# Design review of an antibody Fv against a DUF306 protein

The target is a DUF306 domain-containing protein from Cereibacter changlensis, possibly a single domain of it. The site combines a stretch of strand, a neighbouring loop and the edge of a helix.

Target sequence: MTGMPYPKSVSVIRGEERLTGCGGDPLSLLQGDWQVTRLEGMPSSGLTLEVAGDRLAGRSACNRYTTALTLTGETLTVAAPAATRMACPAAAMQTEAAFSALLGRVSGFDLGSDGALLLLGEGKELLRATR

Starting Fv: VH: QVQLQETGGGLVQPGGSMKISCVTSGFTFSDYNMSWVRQSPGKGLEWVAEILIKELDYTTYYAPSVKGRFTVSRDDSQNMVYLQMNNLRAEDTGIYYCAQGSETGRYILYWGQGTTVTVSS VL: DIVLTQTPLTLPVSPGQRATISCRASQSSIIFGKNTLNWYQQKPGQPPKLLVHAASTLASGVPARFSGSGSGTDFTLTIHPVEPEDFATYYCQQLYGGFLTFGGGTKLEIK

Computed backbone of the complex, before any changes:
Amino acid sequence: MTGMPYPKSVSVIRGEERLTGCGGDPLSLLQGDWQVTRLEGMPSSGLTLEVAGDRLAGRSACNRYTTALTLTGETLTVAAPAATRMACPAAAMQTEAAFSALLGRVSGFDLGSDGALLLLGEGKELLRATR
Amino acid sequence: QVQLQETGGGLVQPGGSMKISCVTSGFTFSDYNMSWVRQSPGKGLEWVAEILIKELDYTTYYAPSVKGRFTVSRDDSQNMVYLQMNNLRAEDTGIYYCAQGSETGRYILYWGQGTTVTVSS
Amino acid sequence: DIVLTQTPLTLPVSPGQRATISCRASQSSIIFGKNTLNWYQQKPGQPPKLLVHAASTLASGVPARFSGSGSGTDFTLTIHPVEPEDFATYYCQQLYGGFLTFGGGTKLEIK
């Protein structure tokens, strides 16, 4: 989480944002359907992030997946997914393997000035997505 | 407490059809993939079919030995999973277990007591 | 085709001793960073019961005398010390390519 761009101010006070709605639910910033455009800096396709509440689902190359998001303090955690298990073409299987390994490394997120979603881990951008 | 109860087994002639059912309780059924696994004296445990959760489009998988003959389905509103078995063969004889997959679907968490299917003339 | 080969087929041991059961998979399988090799125990007249998942993670309520190990294609279930209630048949199982495959079983018998 530590990559949150700005605290939102609201009526309930603690250091900055005790916030009914938006400020009290940072997962609200992740909501929606995202297309993954970069995976560890390399352009990618065939990967989506579909966020509804605390659920993350989408397409992992030729398979679909579903999992849970947990935000504890500043840390975003992606639980081990359940997925379909089709045999994909070789390139798609490599993309799926890279994506699946990456999800276990996620520890935070940020939003770019252009509205892109960045999933962060190990002190760097792991994935970039747009909606 | 998690409970899985299979019903509908019995004697059937080769080439016949049979539908077996599993009623479940004690867990949120719609969150878990469900499998059928059978056991015969000559083969040990043999996975038969699986049906995934709604979020994974109720995708089904079948063992090669039954594909095209068996159909797995589920009714999340009634907490039921079904196995329709057509064109039955003697080698389909065995105890059929209903099995609850883990949340990730990578292992079987709970098993029912089984229902016996006997395919014999 | 995935094949799981268990050895031995029958393992006689005395209570208090160590039992070691091997499972060899024809293919390695890792899904989302987790090995898909699992172990189940089955006593006569009962359904199977989960013992180990992800090669080495004990299921809830399983005594610490059970342990799983291995990686790649070679896996081991160890019981130490063997207790009288442990005499049963043990199955390994792998998830690969949408299929669940069981090993042929190892019957642990009183010596």
């Amino acid at each position: 989480m530590t990559g949150m761009p700005y605290p939102k101010s609201v009526s309930v006070i603690r250091g900055e944002e005790r916030l009914t709605g938006c400020g009290g639910d940072p997962l609200s910033l992740l909501q929606g359907d995202w297309q993954v455009t970069r995976l560890e800096g390399m352009p990618s396709s065939g990967l989506t992030l579909e966020v509804a509440g605390d659920r993350l689902a989408g397409r992992s190359a030729c398979n679909r997946y579903t999992t849970a998001l947990t935000l504890t303090g500043e840390t975003l955690t992606v639980a081990a997914p359940a997925a379909t298990r089709m045999a994909c073409p070789a390139a798609a299987m490599q993309t799926e393997a890279a994506f699946s390994a990456l999800l276990g490394r996620v520890s935070g997120f940020d939003l770019g000035s252009d509205g892109a979603l960045l999933l962060l881990g190990e002190g760097k951008e792991l994935l970039r997505a747009t909606r | 407490q998690v409970q899985l109860q299979e019903t509908g087994g019995g004697l059937v002639q080769p080439g016949g059809s049979m539908k077996i059912s599993c009623v479940t309780s004690g867990f949120t059924f719609s969150d878990y993939n469900m499998s059928w696994v059978r056991q015969s004296p000559g083969k040990g445990l043999e996975w038969v079919a699986e049906i995934l959760i709604k979020e994974l489009d109720y995708t089904t998988y079948y063992a090669p030995s039954v594909k095209g003959r068996f159909t797995v389905s589920r009714d999340d509103s009634q907490n039921m999973v079904y196995l329709q078995m057509n064109n039955l063969r003697a080698e389909d004889t065995g105890i059929y277990y209903c099995a609850q997959g883990s949340e990730t679907g990578r292992y079987i968490l709970y098993w029912g007591q089984g229902t016996t299917v006997t395919v014999s003339s | 085709d995935i094949v799981l080969t268990q050895t031995p087929l029958t393992l006689p041991v005395s209570p208090g001793q160590r039992a070691t059961i091997s499972c060899r998979a024809s293919q390695s399988s890792i899904i989302f960073g987790k090995n898909t090799l699992n172990w189940y125990q089955q006593k006569p007249g009962q359904p199977p019961k989960l013992l180990v998942h992800a090669a080495s993670t004990l299921a809830s309520g399983v005594p610490a005398r059970f342990s799983g190990s291995g990686s790649g294609t070679d896996f081991t279930l160890t019981i130490h010390p063997v207790e009288p209630e442990d005499f049963a048949t043990y199955y390994c199982q792998q998830l690969y390519g949408g299929f669940l495959t069981f090993g042929g079983g190892t019957k642990l018998e009183i010596k």

All structures and binding effects here are computed rather than measured, and may be mistaken. Numbering runs sequentially along each chain. Binder residues are marked VH or VL, and unmarked residues belong to the target.

At the start, VH Leu56 lies between strand residues Arg64 to Thr66 and loop residues Ala82 to Thr84. Arg85 forms a salt bridge with VH Glu50 and rests against VH Tyr61 and VL Leu95.

## VH isoleucine 53 to leucine and VL glycine 98 to glutamine

Predicted binding after these two substitutions is greatly improved. VH Leu53 keeps a faint contact with Thr66 and adds one with Ala82, while VL Gln98, like the glycine, only grazes Arg85. The clearer changes are nearby: VH Glu55 gains a salt bridge to Arg55 and a hydrogen bond to Thr66, and the VL Gly97 backbone bonds to Arg85. The benefit may therefore be indirect, and this mutant alone cannot assign it to either substitution. The pair becomes the running best.

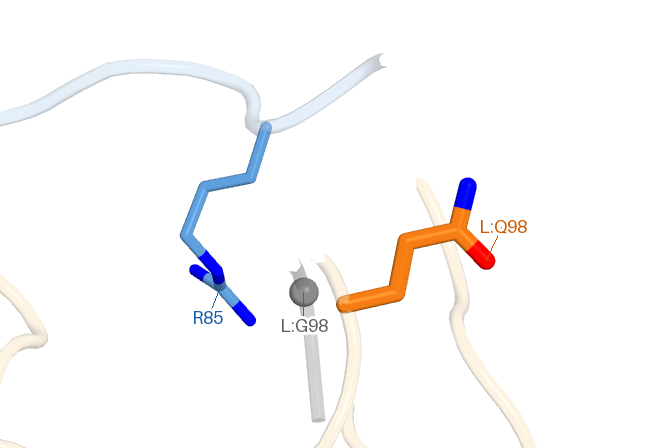
VL glycine 98 to glutamine beside Arg85, with the old residue gray, the new one orange and the target blue. Only one of the repeated predictions is pictured each time, with dashes for its possible hydrogen bonds; the text goes by what most predictions agree on, which may be fewer bonds.

## VH leucine 56 to isoleucine

The VH Ile56 mutant is predicted to be a far weaker binder than the running best. It still meets the strand and Ala83 but loses Ala82 and Thr84, and VH Glu55 loses its bonds to Arg55 and Thr66. Isoleucine branches closer to the backbone than leucine, which may keep it from spanning strand and loop. Leucine stays.

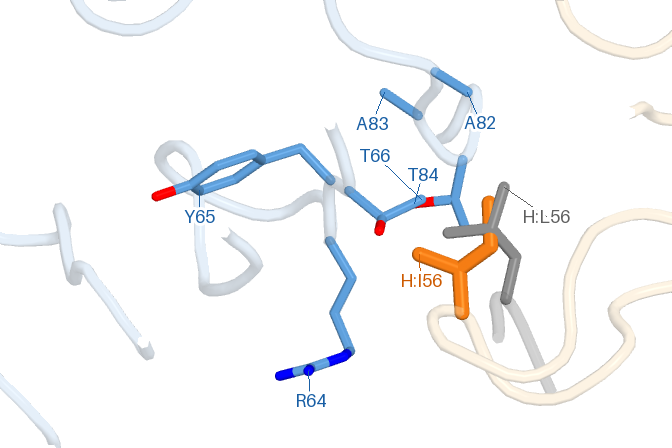
VH leucine 56 to isoleucine, with Arg64 to Thr66 and Ala82 to Thr84.

## VL isoleucine 31 to phenylalanine

Carrying VL Phe31, the binder roughly matches the running best in modelled binding. The ring reaches Ala83 and Arg85, where isoleucine has no lasting contact. Touching more of the target brings no evident benefit here, and the substitution is dropped.

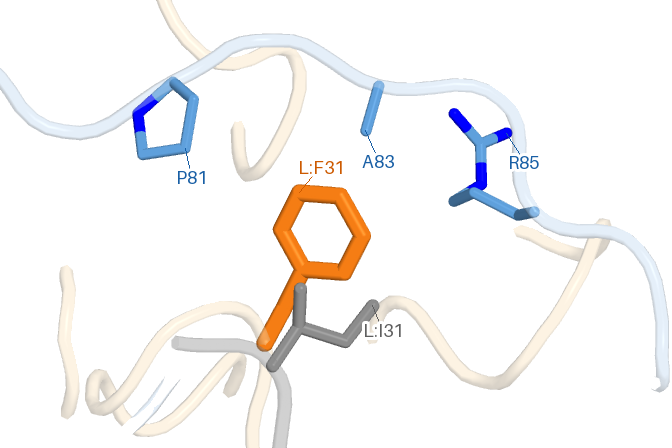
VL isoleucine 31 to phenylalanine, with Pro81, Ala83 and Arg85.

## VH leucine 56 to valine and VH threonine 104 to isoleucine

Following these substitutions, the complex shows severely impaired predicted binding. In the running best, VH Leu56 spans strand and loop, and VH Thr104 meets Ala80. The mutant cannot be placed reliably, so its contacts are unknown. Valine shares isoleucine's early branching, making VH position 56 a suspect, but either change could be responsible. Neither is kept.

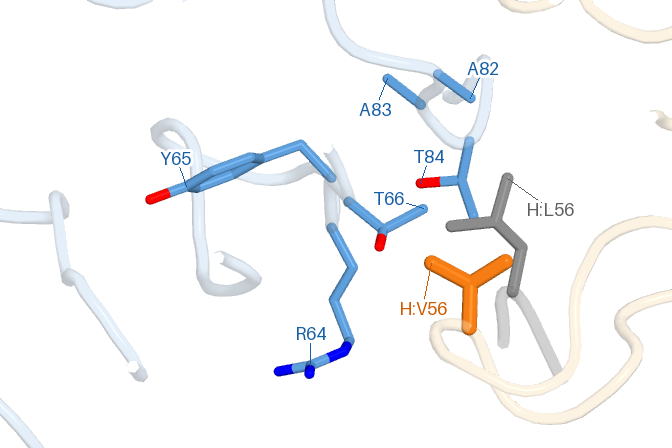
VH leucine 56 to valine, with Arg64 to Thr66 and Ala82 to Thr84.

## VL leucine 95 to aspartate

The VL Asp95 mutant is expected to bind the target worse. Leucine lies against Arg85, whereas aspartate, despite its opposite charge, finds no stable target partner. VH Arg106 comes close to the like-charged Arg85, and VH Leu56 loses Thr84. New contacts from VL Phe32 to Ala79 and from VL Gln98 to the Arg85 backbone apparently do not compensate. Nonpolar support for Arg85 seems more useful here than another charge, and leucine stays.

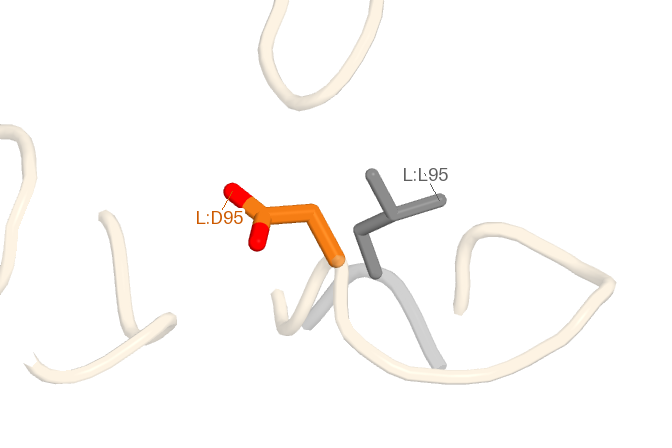
VL leucine 95 to aspartate, with the old binder laid onto the new pose and no target residue close enough to draw.

## VL glycine 97 to isoleucine

Isoleucine at VL position 97 yields a binder predicted to grip the target more firmly than the running best. The backbone hydrogen bond to Arg85 survives, and the new side chain settles against Met86 and Ala87. It probably helps by covering nonpolar surface that glycine cannot reach. This mutant becomes the running best.

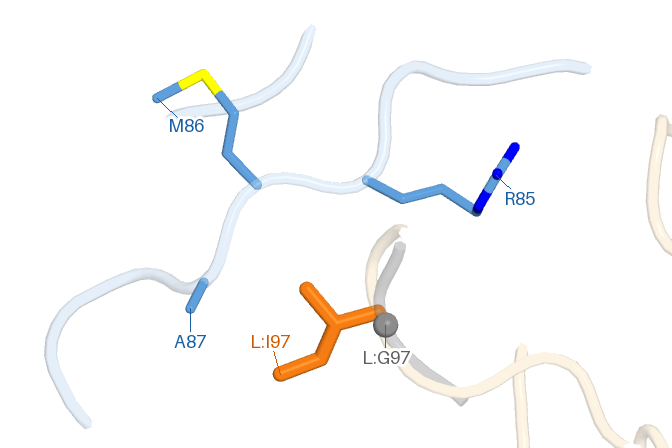
VL glycine 97 to isoleucine, with Arg85, Met86 and Ala87.

## VH leucine 56 to phenylalanine

With VH Phe56, computed binding is essentially unchanged. The ring retains all of leucine's partners, and its backbone adds a hydrogen bond to Arg64. Elsewhere, VL Ile97 reaches Met93 and VH Glu55 loses its salt bridge to Arg55. A larger hydrophobic residue seems acceptable if it still spans strand and loop, but leucine is retained.

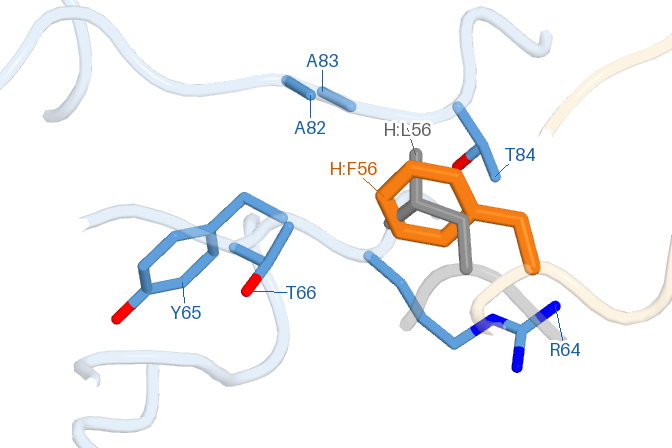
VH leucine 56 to phenylalanine, with Arg64 to Thr66 and Ala82 to Thr84.

## VH glycine 105 to arginine and VL leucine 100 to phenylalanine

This double mutant is modelled as a much weaker binder than the running best. Both original residues brush Arg85, and no trustworthy arrangement emerges for their replacements. Crowding or charge repulsion around Arg85 is plausible, though the two substitutions cannot be separated. Both are discarded.

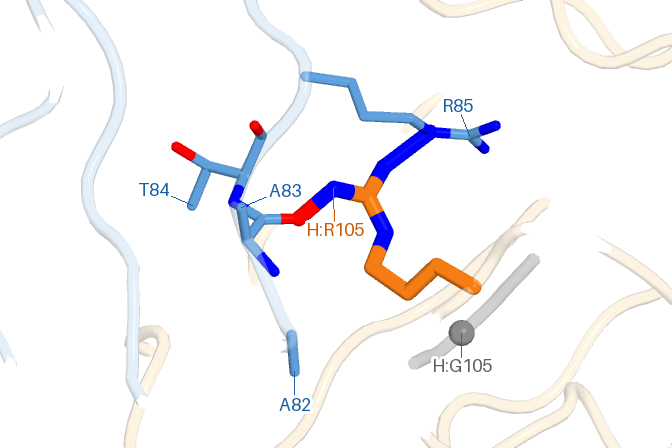
VH glycine 105 to arginine, with Ala82 to Arg85.

## VH glycine 105 to glutamate

The binder carrying VH Glu105 underperforms the running best in predicted binding. Where glycine only skims Arg85, glutamate forms a salt bridge with it and contacts Ala82, while VL Ile97 gains Met93. These contacts do not explain the loss. Burying a charge or giving up glycine's backbone freedom may cost more than the bridge returns. Glycine stays.

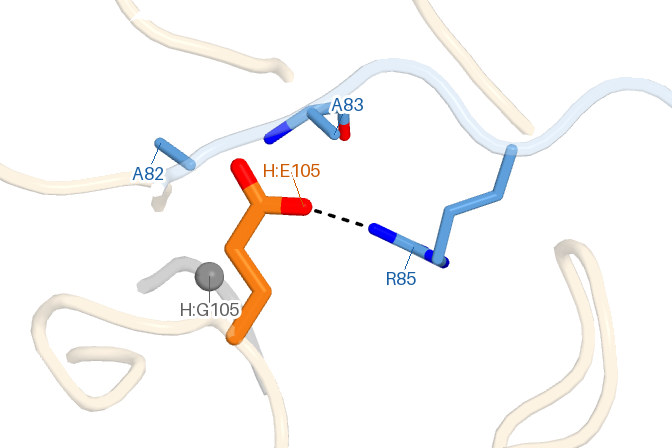
VH glycine 105 to glutamate, with Ala82, Ala83 and Arg85.

## VL phenylalanine 32 to glycine

Following the change to VL Gly32, the modelled complex shows improved binding. The ring's contacts with Pro81, Ala83 and Ser100 give way to a hydrogen bond from the glycine backbone to Ser100. Less bulk or more flexibility may let this binder loop sit better against the helix. The substitution joins the running best.

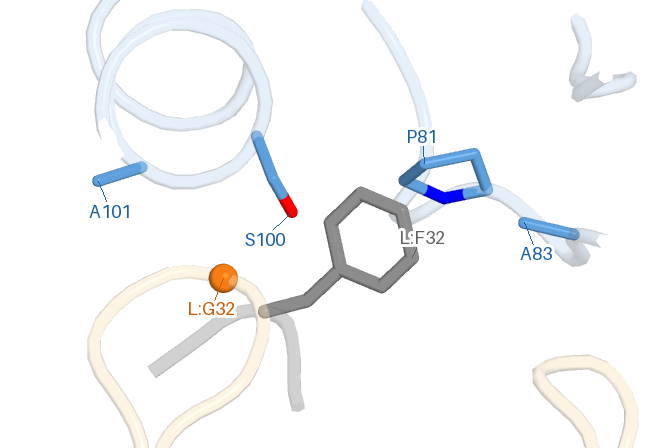
VL phenylalanine 32 to glycine, with Pro81, Ala83, Ser100 and Ala101.

## VH asparagine 33 to phenylalanine

The VH Phe33 mutant is predicted to bind less well. Asparagine lightly touches Arg85, whereas the ring leans on Ala82. VH Arg106 gains a hydrogen bond to the Pro81 backbone, but VH Glu55 loses its bonds to Arg55 and Thr66. A backbone-to-backbone bond that the running best makes between VL Gln98 and Arg85 also disappears. The ring may shift the wider interface, and it is not kept.

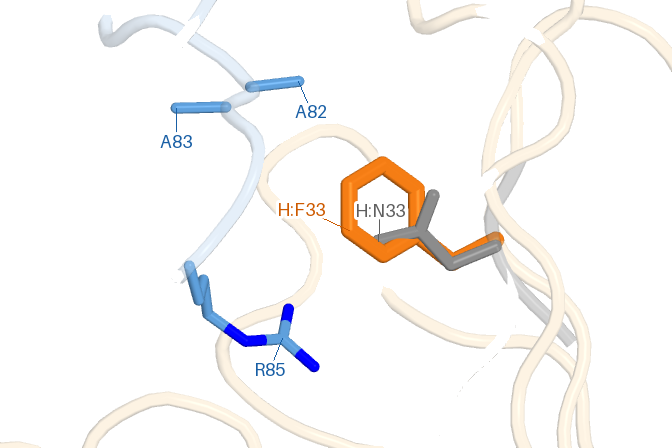
VH asparagine 33 to phenylalanine, with Ala82, Ala83 and Arg85.

## VH leucine 53 to isoleucine

Restoring VH Ile53 yields a binder expected to hold the target about as firmly as the running best. The faint Ala82 contact goes, as do the VH Glu55 bonds to Arg55 and Thr66, so those bonds appear dispensable. This points to VL Gln98 as the likelier source of the first mutant's gain, although the background has since changed. VH Leu53 stays.

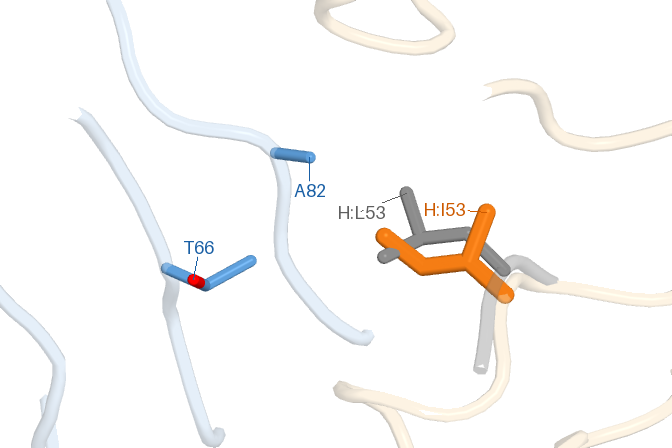
VH leucine 53 to isoleucine, with Thr66 and Ala82.

## VH threonine 104 to tyrosine and VL glycine 33 to aspartate

Predicted binding after this pair is sharply reduced. In the running best, VH Thr104 rests on Ala80 and Pro81, and VL Gly33 just reaches Ala101. The mutant's placement is too uncertain to read contacts from. Either larger side chain might fit poorly, and neither is carried forward.

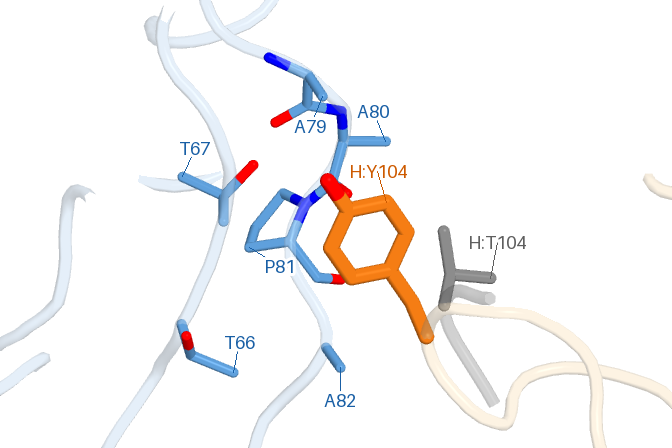
VH threonine 104 to tyrosine, laid onto the earlier design's pose, with Thr66, Thr67 and Ala79 to Ala82.

## VH leucine 109 to glutamine

The VH Gln109 mutant is much the same as the running best in computed binding. Neither residue engages the target consistently, which probably explains the tolerance, although VH Arg106 gains a hydrogen bond to the Pro81 backbone. Leucine remains.

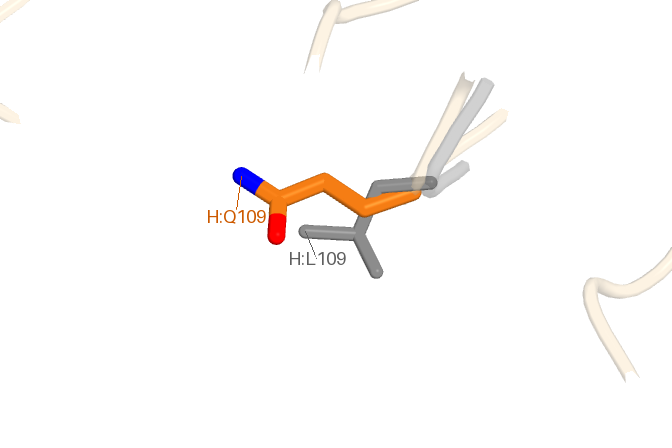
VH leucine 109 to glutamine, with no target residue close enough to draw.

## VL leucine 100 to isoleucine

With VL Ile100, the binder is predicted to be about level with the running best. Leucine's glancing contact with Arg85 disappears, suggesting that it contributes little. The substitution is not adopted.

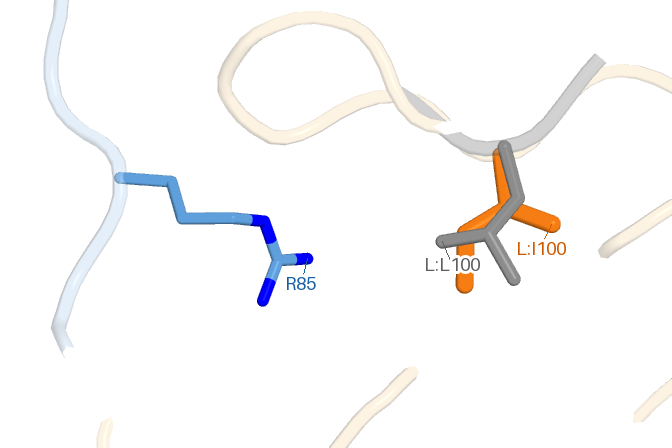
VL leucine 100 to isoleucine, with Arg85.

## VH asparagine 33 to phenylalanine and VL isoleucine 31 to phenylalanine

Following both substitutions, the complex shows impaired predicted binding. VH Phe33 again trades Arg85 for Ala82, while VL Phe31 adds light touches on Pro81 and Ala83 to an existing one on Ser100. The VH Glu55 bonds are lost, and the VL Gln98 backbone bonds to Arg85 without the former backbone pairing. The result resembles that of VH Phe33 alone, making it the likelier cause. Neither is kept.

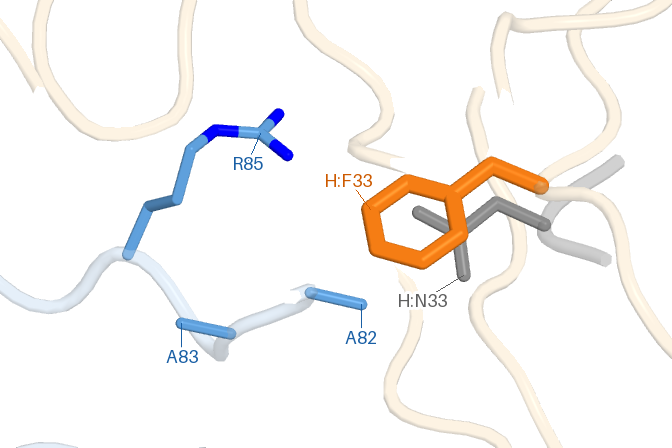
VH asparagine 33 to phenylalanine, with Ala82, Ala83 and Arg85.

## VH leucine 56 to arginine and VL isoleucine 97 to methionine

These substitutions yield a binder modelled to grip far less firmly than the running best. They replace the leucine between strand and loop and the isoleucine against Met86 and Ala87, and no dependable structure of the complex results. A positive charge near Arg64 may be unfavourable, but methionine's share is unknown. The running best stands.

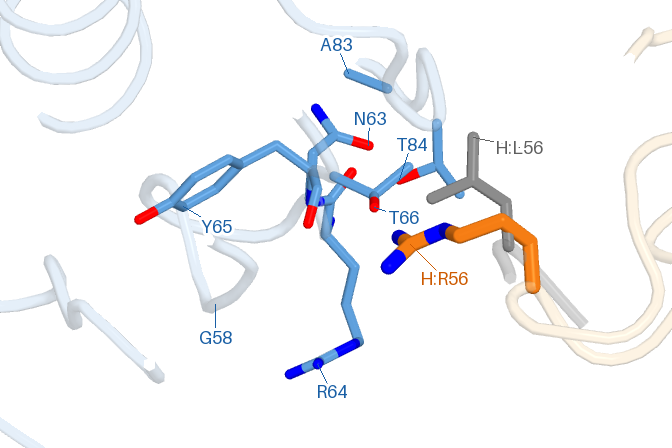
VH leucine 56 to arginine, laid onto the earlier design's pose, with Gly58, Asn63 to Thr66, Ala83 and Thr84.

## The overall best design

The best design carries VH isoleucine 53 to leucine, VL phenylalanine 32 to glycine, VL glycine 97 to isoleucine and VL glycine 98 to glutamine. It is predicted to bind far better than the start, with a confidently modelled interface.

Final Fv: VH: QVQLQETGGGLVQPGGSMKISCVTSGFTFSDYNMSWVRQSPGKGLEWVAEILLKELDYTTYYAPSVKGRFTVSRDDSQNMVYLQMNNLRAEDTGIYYCAQGSETGRYILYWGQGTTVTVSS VL: DIVLTQTPLTLPVSPGQRATISCRASQSSIIGGKNTLNWYQQKPGQPPKLLVHAASTLASGVPARFSGSGSGTDFTLTIHPVEPEDFATYYCQQLYIQFLTFGGGTKLEIK

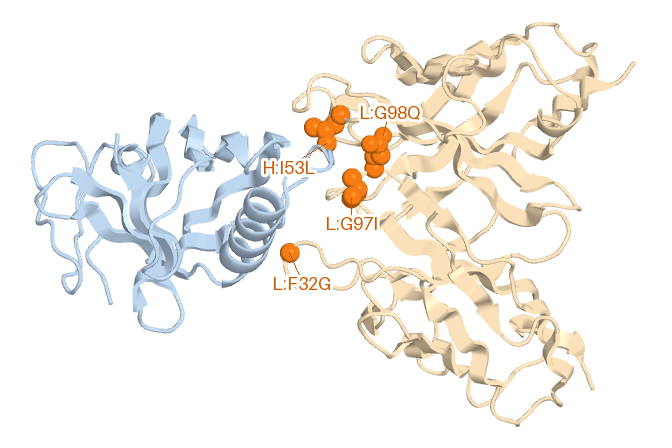
The whole final complex, with the target pale blue, the binder pale orange and side chains that differ from the start as orange spheres.

## What this target wants from a binder

The predictions favor an interface built around Arg85, with a salt bridge from VH Glu50, side-chain support from VH Tyr61 and VL Leu95, and backbone hydrogen bonds from VL Ile97 and VL Gln98. Next to it, they favor isoleucine over glycine at VL position 97 to cover Met86 and Ala87. VH position 56 fares best with leucine or phenylalanine spanning strand and loop, and VL position 32 does better with glycine than phenylalanine beside Ser100. VH Leu52 on Thr84 and VH Thr104 on Ala80 and Pro81 complete the loop contacts, while the VH Glu55 bonds appear optional.

The predictions disfavor isoleucine at VH position 56, phenylalanine at VH position 33, and extra acids near Arg85 at VL position 95 or VH position 105. Valine or arginine at VH position 56 and added bulk at VH positions 104 and 105 or VL positions 33 and 100 also deserve caution, though those large predicted losses come only from paired substitutions.